Target, a bacterial DUF5615 domain-containing protein: MRILLDACVPRGLRRSLAGHDVSTAREMGWNKLPDDLLLGNVSYTFDVLVTVDKSMPFQQRLSSRPFGVILLRARTNRLADLLPLVPALLRALGEIKPGEVREVKA

Starting antibody Fv: VH: QVQLVQSGAEVKKPGASVKVSCKAFGYTSTDYNIHWVRQAPGQGLEWVGWIRPSNGNSKYAQKFQGRVTMTRDTSISTAYMELSRLRSDDTAVYYCARQDLSLTGNYLDVWGQGTMVTVSS VL: DIQMTQSPSSVSASVGDRVTIACRASQDVYGFLNWYQQRPGKAPQLLIYAADKLESGVPSRFSGSGSGTDFTLTINSLQPEDFATYYCQQSVSLPWTFGGGTKLEIK

Binder residues carry the prefix H: (heavy) or L: (light) and are numbered sequentially along each chain; target residues have no prefix. The site comprised helical residues (E27, M28, W30, K32, L37, N41), strand residues (R2, D21, S23) and loop residues (G29, L33, P34, Y44 to D47). Initially, H:N33, H:W50, H:N106, L:L94 and L:W96 surrounded Y44, H:R52 paired with D47, and L:Y30 and L:F32 covered the largely nonpolar surface around L33.

All structures and effects on binding were computational predictions, not measurements. Each variant was made from, and compared with, the best design so far, termed the template.

## Variant 1

H:R52Y/T104L/N106A was combined with L:F32Y. H:R52 had formed the D47 salt bridge, H:T104 had touched M28, H:N106 had hydrogen-bonded to N41 and Y44, and L:F32 had covered G29 and W30. In predicted binding, the variant was far inferior to the starting template. It could not be placed reliably; losing the polar contacts may have contributed.

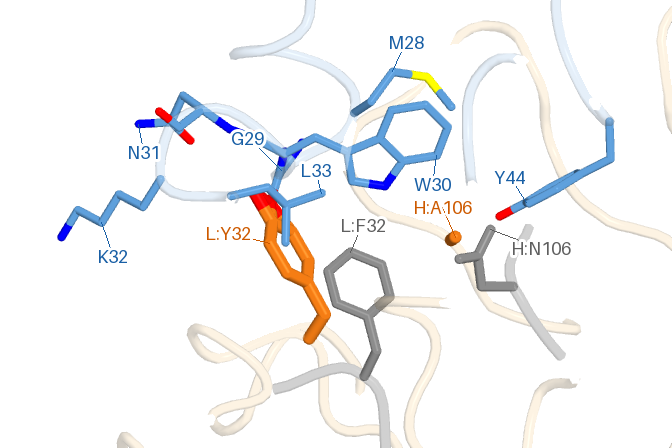
L:F32Y and H:N106A near W30, L33 and Y44, with old side chains gray, new ones orange and target residues blue. In every panel, a dashed line is a polar contact in that particular model; the description keeps to bonds found in a majority of the models.

## Variant 2

H:S102L/G105P replaced a serine that grazed R2 and a glycine with no stable contact. Per the model, binding moved upward, and this became the template. H:P105 lay against M28, W30 and T45, while H:L102 remained peripheral. H:N106 exchanged Y44 for W30 as a hydrogen-bond partner, and H:T104 left M28. Proline plausibly added nonpolar surface and stiffened the loop, although neither edit was tested alone.

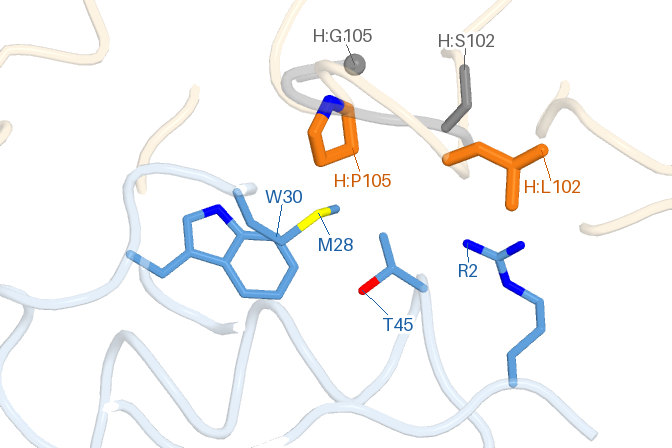
H:S102L/G105P with R2, M28, W30 and T45.

## Variant 3

H:N33L/R52K/L101W was combined with L:F32Y. The old residues had engaged, respectively, the Y44 backbone; D47; R2 and T45; and G29, W30 and L33. The set was predicted to be strongly unfavorable for binding. No dependable complex emerged, so the cause could not be localized.

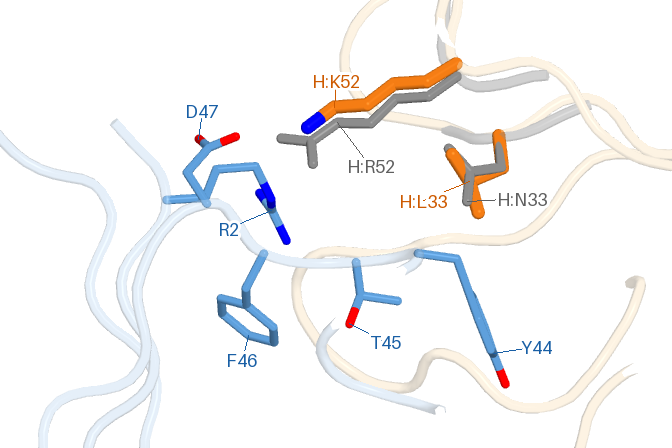
H:N33L/R52K laid onto the template's pose, near R2, Y44 and D47.

## Variant 4

H:Q99W enlarged a residue resting against Y44. The edit amounted to a large loss in computed binding. Tryptophan still touched Y44, but the hydrogen bonds from H:L101 to R2 and from H:N106 to W30 and N41 disappeared. In this template, the bulky ring apparently disturbed the rest of CDR-H3.

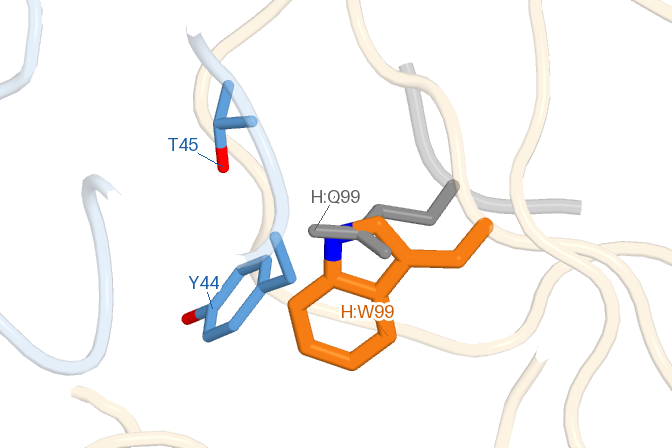
H:Q99W beside Y44 and T45.

## Variant 5

H:N106F with L:Y30F removed an amide bonded to W30 and N41, and the hydroxyl of a ring lying on L33, P34 and L37. Modelled binding was inferior to that of the template. L:F30 kept those contacts and H:F106 met W30, N41, Y44 and T45, but H:P105 left M28 and W30. The added packing seemingly did not repay the lost hydrogen bonds and proline contacts.

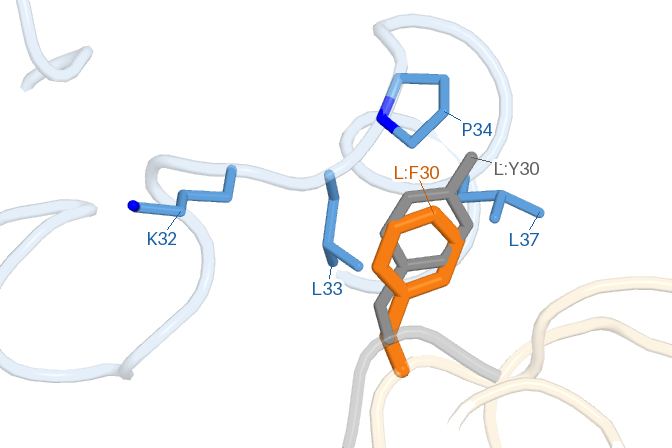
L:Y30F beside L33, P34 and L37.

## Variant 6

H:Q99H put an imidazole in place of the glutamine against Y44. According to the model, binding moved downward. Histidine retained Y44, but H:L101 lost its bond to R2 and H:P105 came off M28 and W30. As with tryptophan, a ring here appeared to unsettle the neighboring loop.

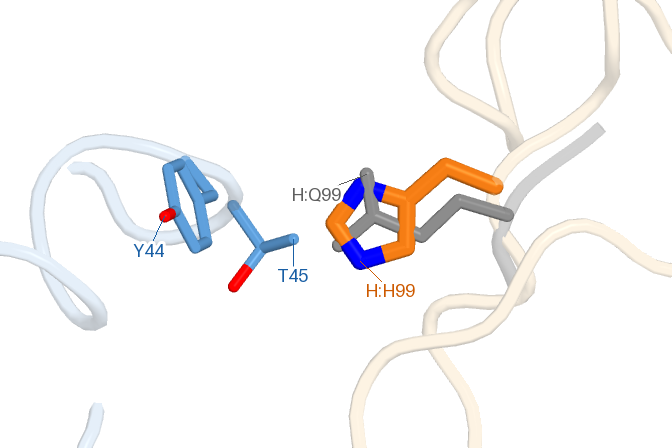
H:Q99H beside Y44 and T45.

## Variant 7

H:N106G with L:L94V removed the side chain bonded to W30 and N41 and shortened one touching Y44. The pair was computed to be highly unfavorable for binding. Neither replacement held a steady contact, and H:P105 again lost M28 and W30. The smaller residues probably fell short of the target, and glycine may have loosened the loop.

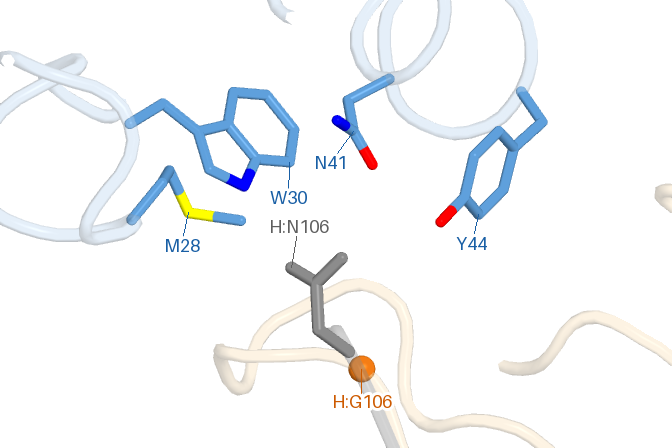
H:N106G with M28, W30, N41 and Y44.

## Variant 8

H:D31N/Q99W/L103R was combined with L:S93K. H:Q99 had rested on Y44, H:L103 had grazed E27 and M28, L:S93 had grazed L37, and H:D31 had lacked a stable partner. The result was a predicted gain for binding and became the template.

H:N31 now met D21, L:K93 lay along L37, and H:R103 made no lasting contact. H:W99 sat against W30 and T45 instead of Y44, while the H:T30 backbone took over bonding to R2 from H:L101. Removing a negative charge near D21 may have helped. Since H:Q99W alone had been harmful, its fit apparently depended on the accompanying edits.

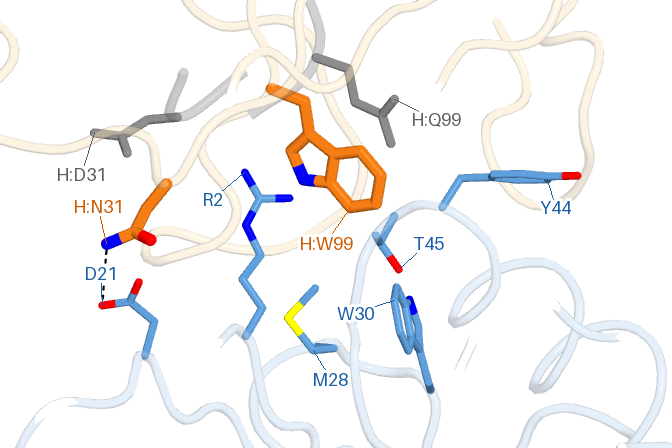
H:D31N/Q99W with R2, D21, W30, Y44 and T45.

## Variant 9

H:T30N with L:F32D changed a residue whose backbone bonded to R2 and the ring covering G29, W30 and L33. Expected binding was far inferior to the template's, and no reliable placement was found. Burying a carboxylate against that nonpolar patch would be costly, though H:T30N may also have contributed.

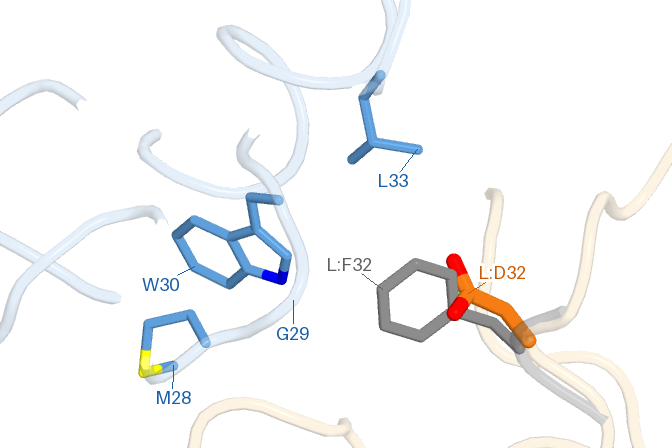
L:F32D laid onto the template's pose, near G29, W30 and L33.

## Variant 10

H:N31D/W99H with L:Y30F/K93S altered heavy-chain contacts to D21, W30 and T45 and light-chain contacts to L33, P34 and L37. Modelled binding fell sharply. H:D31 left D21, H:H99 touched Y44 instead, L:S93 only brushed L37, and R2 lost packing and its bond to H:T30. L:F30 kept its contacts. Repulsion between H:D31 and D21 was one plausible contributor.

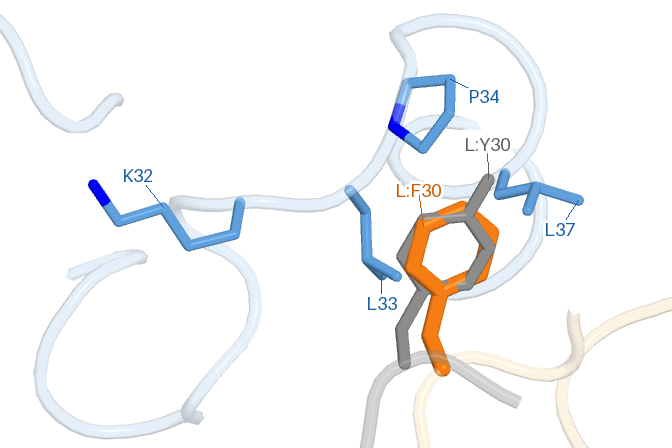
L:Y30F with K32, L33, P34 and L37.

## Variant 11

H:N31Y/Y32Q/W50F/N106W replaced residues that had, respectively, touched D21, grazed R2, rested on Y44 and T45, and bonded to W30 and N41. The set was predicted to be neutral for binding and was not retained. H:Y31 kept D21 and bonded to the V22 backbone, the H:Q32 backbone bonded to R2, and H:F50 kept Y44. H:W106 only brushed M28. Gains around CDR-H1 may have offset the lost asparagine bonds.

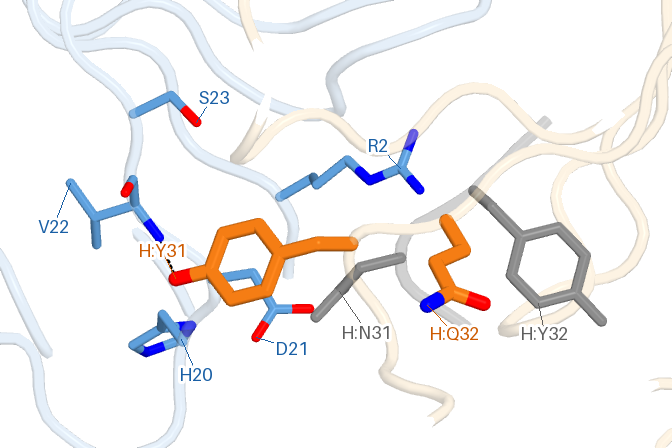
H:N31Y/Y32Q near R2, D21 and V22.

## Variant 12

L:Y30F alone removed the hydroxyl from the ring on L33, P34 and L37. It made essentially no difference to computed binding, and the template stood. Contacts were unchanged, suggesting that the ring did the work and that the losses in variants 5 and 10 arose from their other edits.

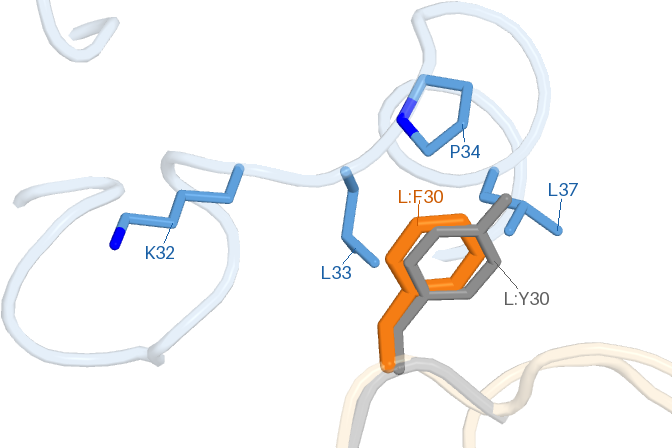
L:Y30F against L33, P34 and L37.

## Variant 13

H:L101S was combined with L:Y30N/V92L/K93A. H:L101 had touched R2 and T45, L:Y30 and L:K93 had shared the surface around L37, and the L:V92 backbone had bonded to N41. The variant was predicted to bind far less well than the template and had no trustworthy pose. Stripping nonpolar surface from both chains was a likely cause.

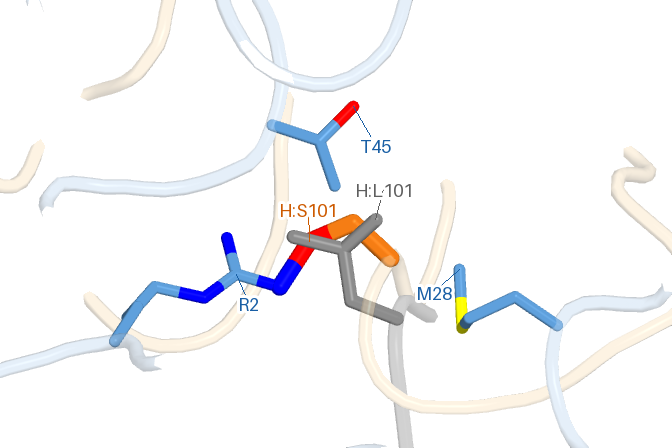
H:L101S near R2, M28 and T45.

## Variant 14

H:W50H/N106W changed the ring on Y44 and T45 and the amide bonded to W30 and N41. Per the model, binding moved neither up nor down, so the template was kept. H:H50 made only glancing contact and H:W106 met G29. H:W99 and H:L101 both reached M28, and H:L101 also reached F46, possibly compensating.

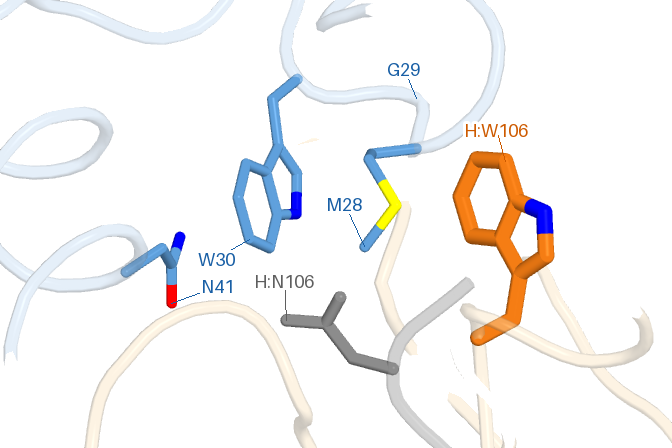
H:N106W with M28, G29, W30 and N41.

## Variant 15

H:N33W with L:K93V replaced a small residue lightly touching R2, Y44 and T45 and the lysine on L37. The pair was modelled as strongly unfavorable for binding, with no credible docking arrangement. Tryptophan may have been too large for the space, although it was not tested separately.

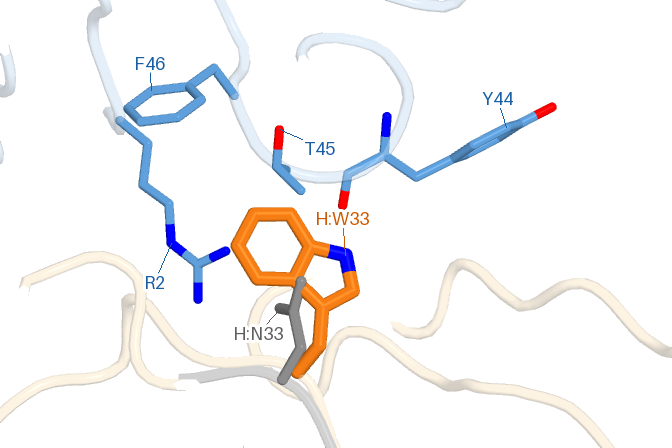
H:N33W laid onto the template's pose, near R2, Y44 and T45.

## Variant 16

H:Y107A truncated a CDR-H3 tyrosine with no stable target contact. This was a gain in predicted binding, and the variant became the template. Alanine also stayed clear of the target, but H:L101 gained F46 and H:L102 gained E27. The effect was presumably indirect, with reduced bulk letting the loop settle differently.

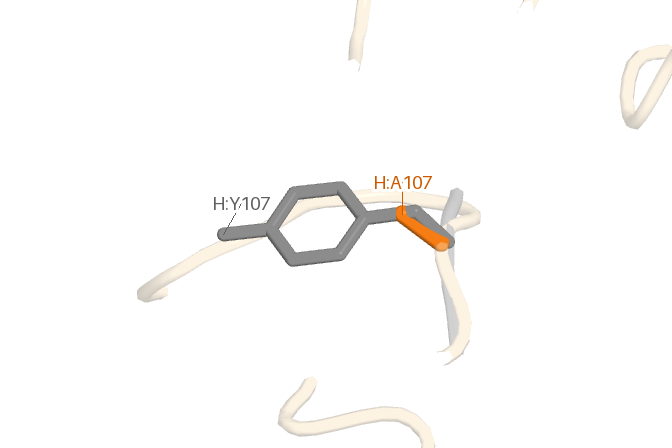
H:Y107A, with no target residue near enough to be drawn.

## Variant 17

H:W50I/K59V/P105V/N106L changed the tryptophan and lysine on Y44, the proline on M28 and the asparagine bonded to W30 and N41. Computed binding was inferior to the template's. H:I50 kept Y44 and H:L106 touched W30, but neither valine held a contact, and H:Y32 and H:N33 lost their bonds to R2. Reduced packing and hydrogen bonding probably both mattered.

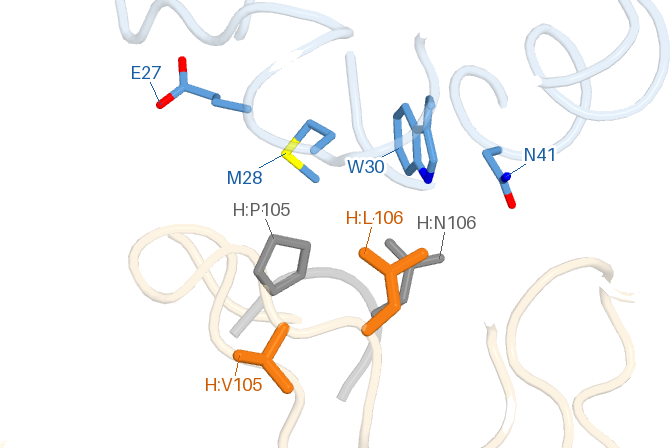
H:P105V/N106L near M28, W30 and N41.

## Variant 18

H:W50L with L:F32T removed the ring on Y44 and the ring over G29, W30 and L33. In the model, binding stayed level, and the edits were not carried forward. H:L50 still met Y44, whereas L:T32 merely brushed G29. H:N106 traded N41 for the M28 backbone, and L:V92 reached L33, perhaps partly replacing the phenylalanine.

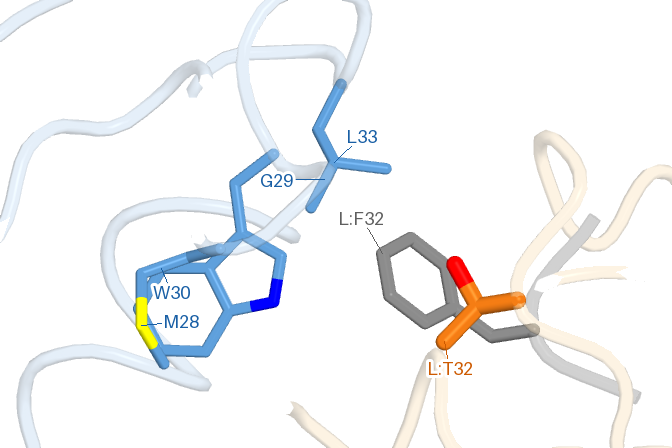
L:F32T near G29, W30 and L33.

## Final design and target preferences

Variant 16 was the best overall, with predicted binding far better than at the start. It carried H:D31N/Q99W/S102L/L103R/G105P/Y107A and L:S93K.

Final sequence: VH: QVQLVQSGAEVKKPGASVKVSCKAFGYTSTNYNIHWVRQAPGQGLEWVGWIRPSNGNSKYAQKFQGRVTMTRDTSISTAYMELSRLRSDDTAVYYCARWDLLRTPNALDVWGQGTMVTVSS VL: DIQMTQSPSSVSASVGDRVTIACRASQDVYGFLNWYQQRPGKAPQLLIYAADKLESGVPSRFSGSGSGTDFTLTINSLQPEDFATYYCQQSVKLPWTFGGGTKLEIK

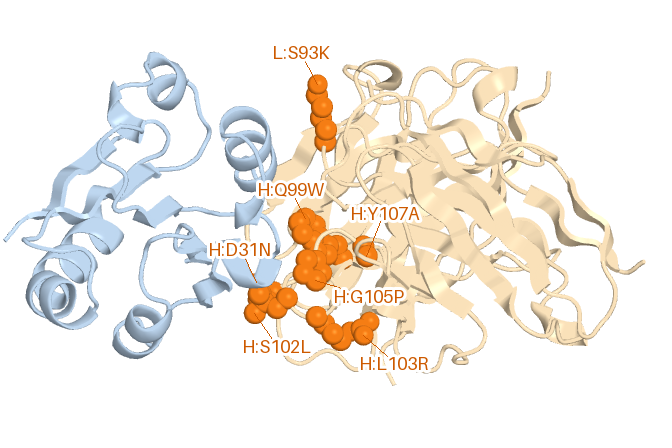
The final complex, with the target pale blue, the binder pale orange and side chains differing from the start as orange spheres.

The predictions favored a polar CDR-H1, with H:T30 to H:N33 hydrogen-bonding to R2 and an uncharged residue facing D21, alongside H:R52 paired with D47. In CDR-H3 they favored nonpolar side chains: H:W99 on W30 and T45, H:L101 on R2, T45 and F46, H:L102 on S23 and E27, and H:P105 on M28, supported by a small residue at H:107. Asparagine at H:106 supplied bonds to W30 and N41; of its replacements, only tryptophan appeared in variants that held level.

On the light chain, either tyrosine or phenylalanine at L:30 suited L33, P34 and L37, with L:K93 also on L37 and the L:V92 backbone bonded to N41. H:W50 and L:F32 covered Y44 and W30, respectively, but accepted smaller uncharged residues in some combinations.

The predictions argued against a ring at H:99 without supporting edits. Less certainly, because these changes came only in combinations, they disfavored acidic residues at H:31 or L:32, bulk at H:33, and replacement of H:R52 or H:L101.